Client: The target is a four helix bundle protein from Bacteria candidate phyla.

Target sequence: MQFLNGFRKLIVWQEAHKLTVQIYKETAGFPKTELYGITNQLRRASSSIGAQIAEGSRMKTAAHRSVYYERAYASAAEVDNFLQLSLDLKYFRHENYENVLSAVNRVSYLLHQLIESLEK

Starting nanobody: QVQLQESGGGLVQAGGSLRLSCAVSGSTIIILSTGWYRQAPGKQREFVASIDIFGRIVYRDSVKGRFTISRDNAKNTVYLQMNSLKPEDTAVYYCNARIMYSIRVGGEYDYWGQGTQVTVSS

The predicted pose of the binder on its target:
């Protein structure tokens, strides 16, 4: 039985992975007092998106895949939440925040479309 | 081909108002966000306001309460209503759009208008 590396071919996984890398880069400049606070939360939530997509891609039914993609969608909302908090605490310049938010919106839009396609 | 067409700039006295418009044209695009940036002579371009695909609105602190961003999705047009204008608002205002061409390609493309001058006299 040949193993197919299917999740890495999904555009939404590729975009989620890029977002996670970007989050690690941006949070590297956050105050050290946040290492186990907002920094940890952003890194956990963003990496969870790709992980849930990868797990879902191994499910045999559309219903099972949808459960994991919904969890990925929820993790993207967590990233959005902590990004807003980071902006309000002045950990981001507006320009950097806009760049990361755009990546979150792209991932969220793609997940929404993927989930809708499974409900048909 | 994606194009941004700005309008509405001009000269106005302090305390006055202007309304900027930016129409985004192009076939088969997903607009992730639209917004406004500005650049005064000798300064870096700075963020003013944005509205994203989910309706999230963000303002630069110095314009909050005076400027209002809105959009018309049917026309792919974003507006910036600028009230209580101050001389320090004098700048070239640039429309920005961040787009994705298709869900099959992903990625993000950043487009800018040519700019429209806003001059606020004291």
């Amino acid at each position: 039985m040949q193993f197919l590396n299917g999740f890495r071919k999904l555009i939404v996984w590729q975009e989620a992975h890029k977002l996670t890398v970007q989050i690690y880069k941006e949070t590297a400049g956050f105050p050290k007092t946040e290492l186990y606070g907002i920094t940890n939360q952003l890194r956990r939530a963003s990496s969870s998106i790709g992980a849930q997509i990868a797990e879902g891609s191994r499910m045999k039914t559309a219903a099972h895949r949808s459960v994991y993609y919904e969890r990925a969608y929820a993790s993207a909302a967590e990233v959005d939440n902590f990004l807003q908090l980071s902006l309000d605490l002045k950990y981001f310049r507006h320009e950097n925040y806009e760049n990361v938010l755009s990546a979150v919106n792209r991932v969220s839009y793609l997940l929404h479309q993927l989930i809708e396609s499974l409900e048909k | 081909q994606v194009q941004l067409q700005e309008s509405g700039g001009g000269l106005v006295q302090a305390g006055g108002s202007l309304r900027l418009s930016c129409a985004v044209s192009g076939s088969t695009i997903i607009i992730l966000s639209t917004g406004w940036y500005r650049q005064a002579p000798g300064k870096q371009r700075e963020f003013v306001a944005s509205i994203d695909i989910f309706g999230r609105i963000v303002y630069r602190d110095s314009v909050k309460g005076r400027f209002t961003i809105s959009r018309d999705n049917a026309k792919n047009t974003v507006y910036l209503q600028m009230n209580s204008l101050k001389p320090e608002d004098t700048a070239v205002y640039y429309c920005n759009a961040r787009i994705m061409y298709s869900i099959r390609v992903g990625g993000e493309y950043d487009y800018w208008g040519q700019g429209t001058q806003v001059t606020v006299s004291s």

Consultant: Every structure and binding outcome here comes from computation rather than experiment.

Client: Numbering each chain sequentially, do I30V in CDR1 and S50R in CDR2 give the target a stronger partner?

Consultant: No, a weaker one is predicted. Originally I30 rests against target Y109 and S50 hydrogen-bonds to target E98. The mutant has no reliable pose. Arginine may be too long despite its complementary charge, but either substitution could be responsible.

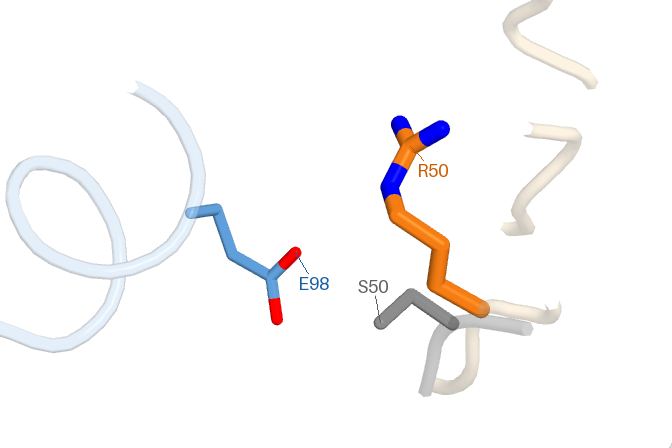
S50R beside target E98, with the old side chain gray, the new one orange and the target blue. In every panel, a dashed line is a polar contact in that particular model; the text goes by what most predictions agree on, which may be fewer bonds.

Client: Would Y101P and R104L in CDR3 disrupt binding?

Consultant: No, they enhance predicted binding, and this becomes the working design. Binder position 101 makes no steady contact either way, and 104 only grazes target I11, so contacts don't explain the gain. Proline may stiffen the loop, or leucine may suit its surroundings better.

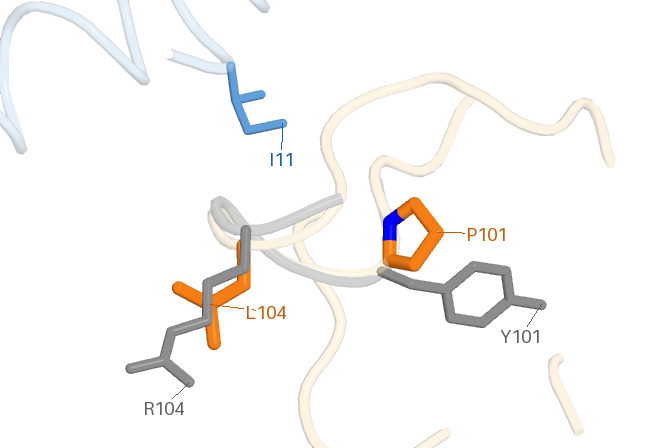
R104L and Y101P, with target I11.

Client: Is binding gained or reduced with F54L in CDR2 and G107N in CDR3?

Consultant: Sharply reduced, by prediction, with no trustworthy pose. F54 lies against target N105, S108 and Y109, while G107's backbone hydrogen-bonds to target E15. Leucine may cover less of the helix, or asparagine may strain a turn that needs glycine.

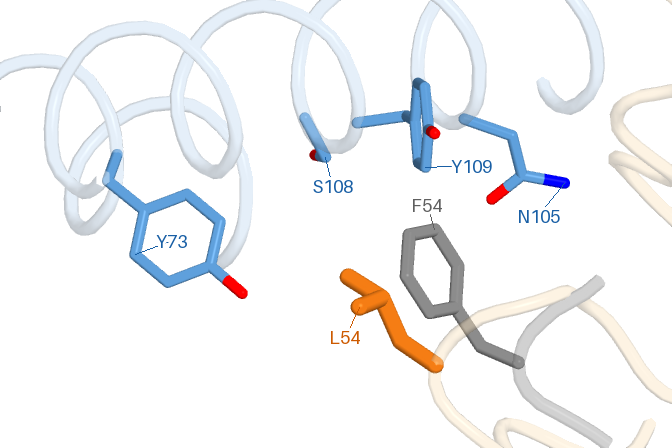
F54L with target Y73, N105, S108 and Y109.

Client: Assume the nanobody's CDR3 gets Y109E and D110S. Is binding predicted to drop?

Consultant: No, it's predicted to rise, and both join the working design. Neither position steadily touches the target before or after, and binder R98 even loses its packing against target N99. Any benefit is probably indirect, perhaps through loop shape.

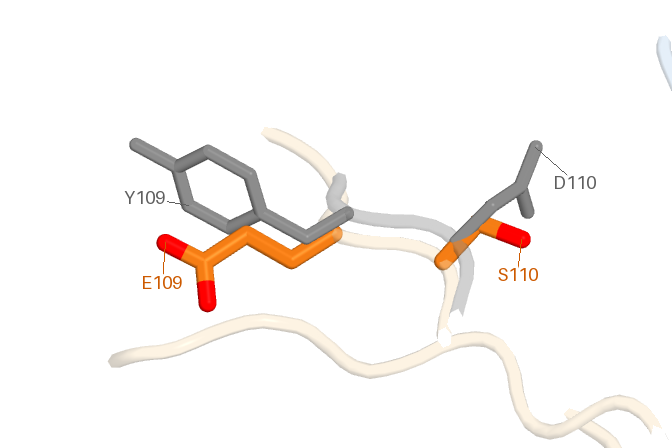
Binder substitutions Y109E and D110S, with no target residue close enough to draw.

Client: Does L104G make a stronger partner than the working design?

Consultant: No, a much weaker one is predicted. Either residue merely brushes target I11. Elsewhere, binder R98 regains its packing with target N99, but framework F47 loses its packing and backbone hydrogen bond with target E95. Glycine may loosen CDR3 enough to shift the fit.

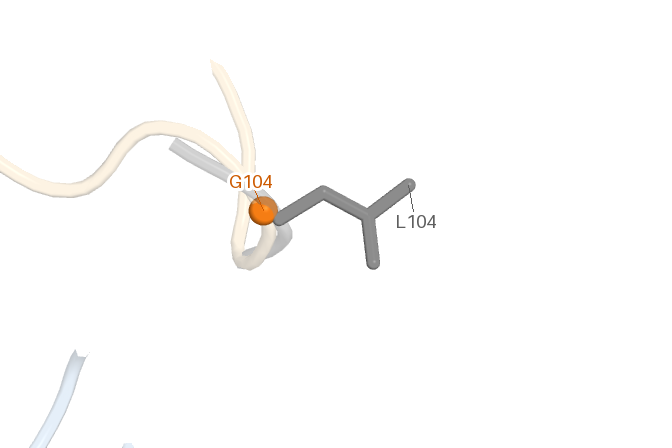
L104G, with no target residue close enough to draw.

Client: Would I30F disrupt binding?

Consultant: Yes, predicted binding is badly disrupted. Phenylalanine still meets target Y109, and binder D52 adds packing against target N105, so the contacts offer no explanation. The ring may be too bulky to sit comfortably here.

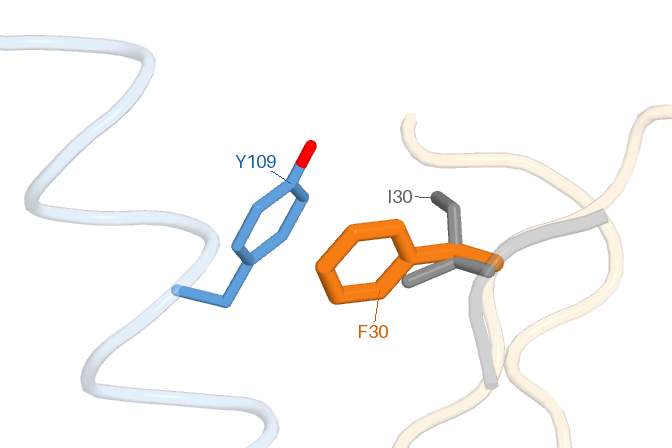
I30F against target Y109.

Client: Is binding gained or reduced with L104I?

Consultant: Neither; predicted binding is about unchanged, so leucine stays. Isoleucine skims target I11 just as leucine does. Given the glycine result, having a substantial side chain seems to matter more than its branching.

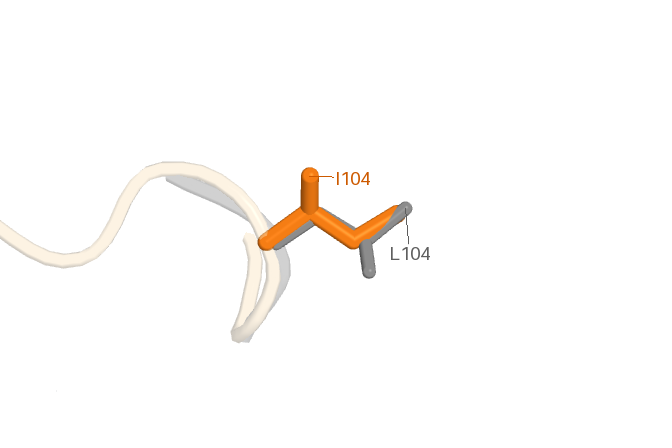
L104I, with no target residue near enough to show.

Client: Suppose the nanobody's CDR3 takes G106R and G107R. Should binding drop?

Consultant: Yes, it's predicted to drop steeply, leaving no dependable pose. G106 sits lightly against target I11 and E15, and G107 makes the backbone hydrogen bond to E15. Arginines might attract that glutamate, but two long side chains probably crowd or reshape this turn.

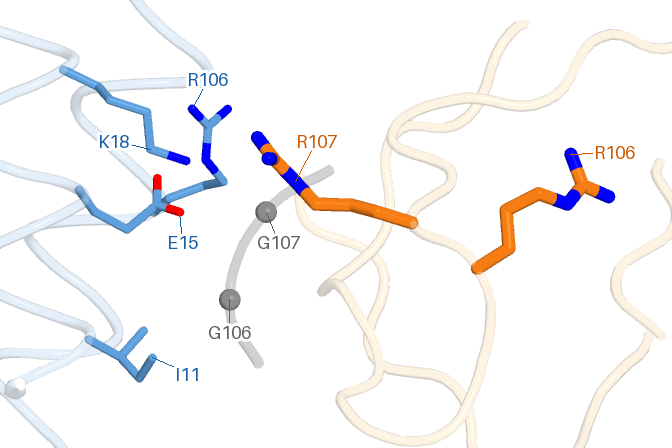
Binder G107R and G106R overlaid on the earlier design's pose, with target I11, E15, K18 and R106.

Client: Would I30L and L32V in CDR1 give the target a stronger partner?

Consultant: No, the prediction is a weaker one. Binder position 30 still touches target Y109, and 32 still touches target R106. The partners are unchanged, so the loss may lie in how snugly these hydrophobic shapes fit, with neither substitution singled out.

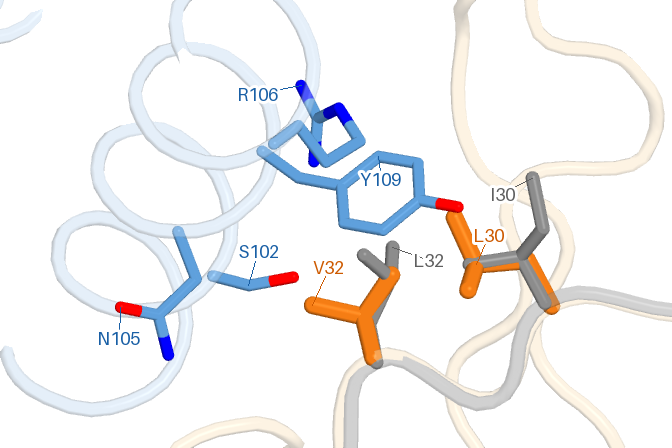
L32V and I30L with target S102, N105, R106 and Y109.

Client: Would M100Q and I103T in CDR3 disrupt binding?

Consultant: Yes, severely in the prediction, and the pose becomes uncertain. M100 nestles against target R106 and L110, and I103 against target Y109 and L110. Together they cover a largely hydrophobic patch, which polar replacements probably suit poorly.

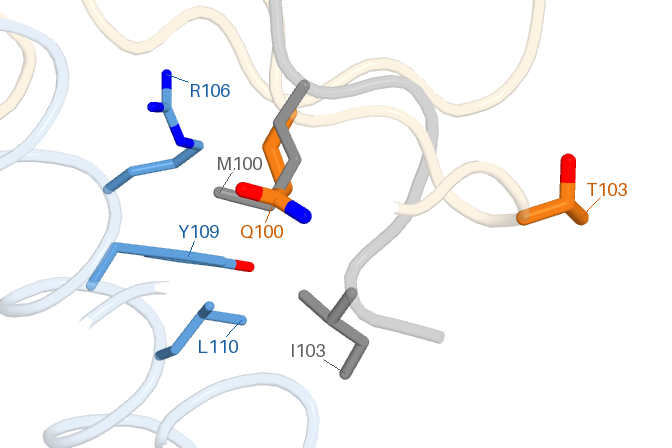
M100Q and I103T with target R106, Y109 and L110.

Client: Is binding gained or reduced with D52A and I53T in CDR2?

Consultant: Predicted binding is reduced. D52's hydrogen bond to target N105 gives way to a glancing touch, and threonine loses I53's contact with target Y109. Binder L32 and R56 gain packing against target N105 and Q84 respectively, apparently without compensating. Either substitution could account for the decline.

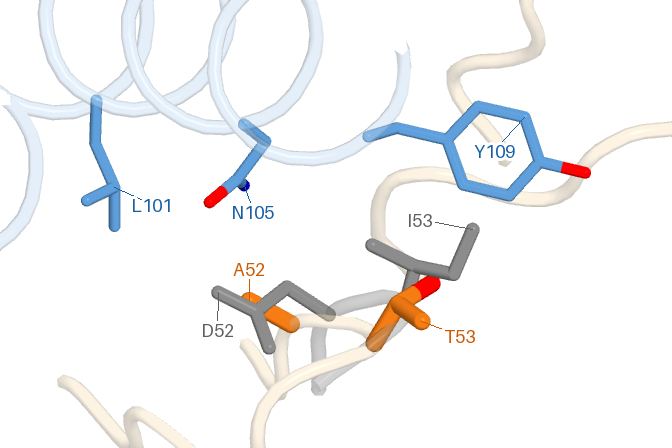
D52A and I53T with target L101, N105 and Y109.

Client: Assume Y59F is introduced in CDR2. Is binding predicted to drop?

Consultant: No, it's predicted to stay about level, and tyrosine remains. Both residues hydrogen-bond to target H94 through their backbone, so the hydroxyl appears dispensable.

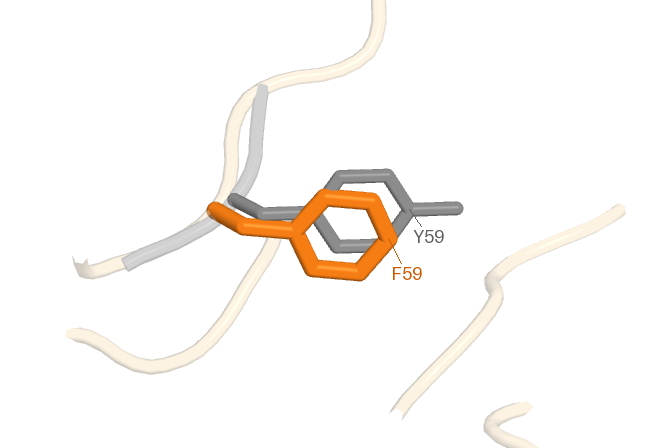
Y59F, with no target residue close enough to draw.

Client: Does R56N in CDR2 make a stronger partner?

Consultant: No, a roughly equivalent one is predicted, so arginine stays. R56 forms a salt bridge with target D80 and hydrogen bonds with target Q84 and Y97. Asparagine keeps only the Y97 bond. Binder D52 now sits near target D80, a like charge, and binder F47 and F54 each lose a contact. New packing, of binder L32 on target N105 and D52 on target L101, may offset this. The salt bridge seems inessential.

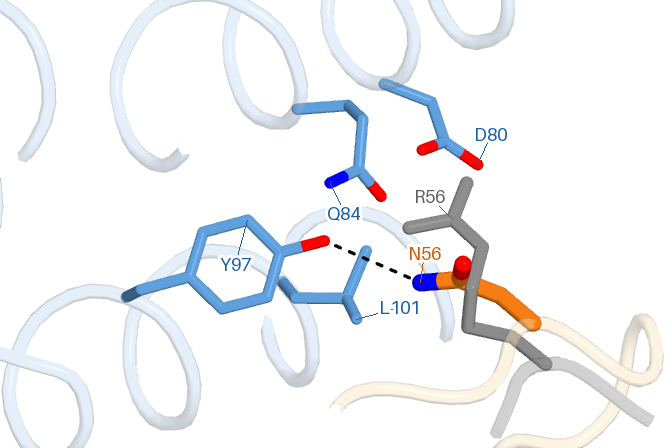
R56N with target D80, Q84, Y97 and L101.

Client: Would R56H in CDR2 and R98N in CDR3 disrupt binding?

Consultant: Yes, predicted binding falls heavily, and no convincing pose emerges. Besides R56's polar contacts, this puts at risk R98's packing against target E98 and hydrogen bond to target N99. Since position 56 tolerates asparagine, shortening R98 is a plausible cause, though histidine could also fit badly.

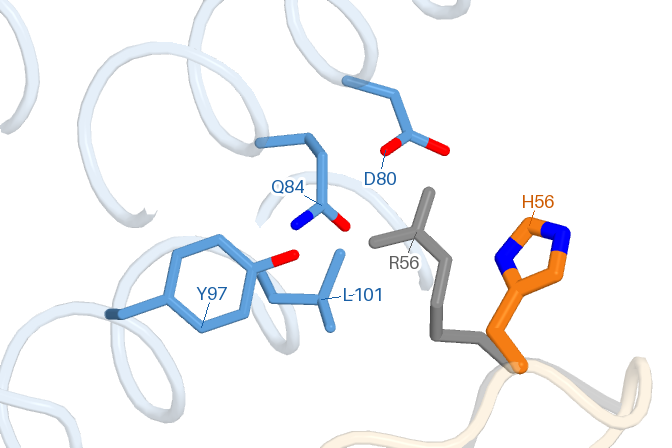
R56H overlaid on the earlier design's pose, with target D80, Q84, Y97 and L101.

Client: Is binding gained or reduced with D52S?

Consultant: Gained, by prediction, and serine enters the working design. The hydrogen bond to target N105 goes, leaving light contact with N105 and target L101. Binder R56 loses its salt bridge to target D80 but packs against target Q84. Removing a negative charge near D80 and hydrophobic L101 may outweigh the lost bonds. That casts suspicion on I53T in the earlier pair, although alanine alone is untested.

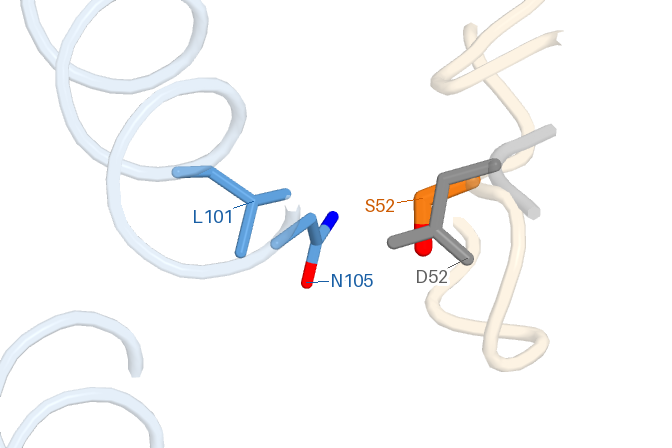
D52S with target L101 and N105.

Client: Assume S50K in CDR2 and V105Y in CDR3 are introduced. Is binding predicted to drop?

Consultant: Yes, it's predicted to drop greatly, without a credible pose. S50 hydrogen-bonds to target E98, and V105 just reaches target I11. Both replacements are larger and may crowd the interface. Lysine echoes the earlier arginine at 50, but neither appears alone.

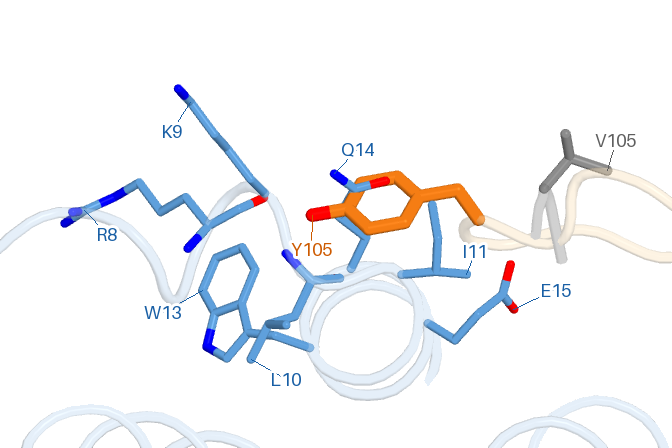
V105Y overlaid on the earlier design's pose, with target residues including I11, Q14 and E15.

Client: Which design is best overall?

Consultant: The one carrying D52S, Y101P, R104L, Y109E and D110S. It is predicted to bind far better than the start, with a confidently modelled interface.

Final sequence: QVQLQESGGGLVQAGGSLRLSCAVSGSTIIILSTGWYRQAPGKQREFVASISIFGRIVYRDSVKGRFTISRDNAKNTVYLQMNSLKPEDTAVYYCNARIMPSILVGGEESYWGQGTQVTVSS

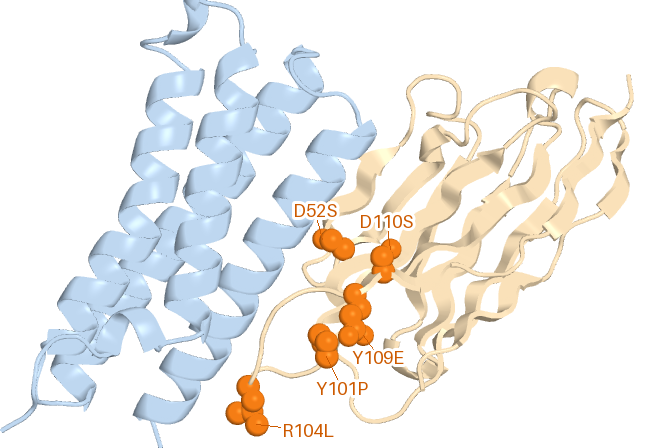
The final complex, with the target pale blue, the binder pale orange and side chains differing from the start as orange spheres.

Client: What does this target want from a binder?

Consultant: The predictions favor well-fitted hydrophobic side chains over target N105, R106, Y109 and L110, supplied by binder I30, L32, I53, F54, M100 and I103. Binder F47 adds packing against target H94 and E98.

Polar contacts surround that patch. Binder S50 bonds to target E98, R56 to target Q84 and Y97, and R98 to target N99. Binder D61 and E108 form salt bridges with target K90 and R106 respectively, while the backbones of binder Y59 and G107 reach target H94 and E15.

On the nanobody, the predictions also favor small, neutral serine at 52, leucine or isoleucine at 104, and the paired CDR3 substitutions that make little direct contact. They disfavor phenylalanine at 30 and glycine at 104. With less certainty, because the evidence comes from paired substitutions, they argue against long positive residues at 50, replacing the glycines at 106 and 107, shortening R98, and making the hydrophobic contacts polar.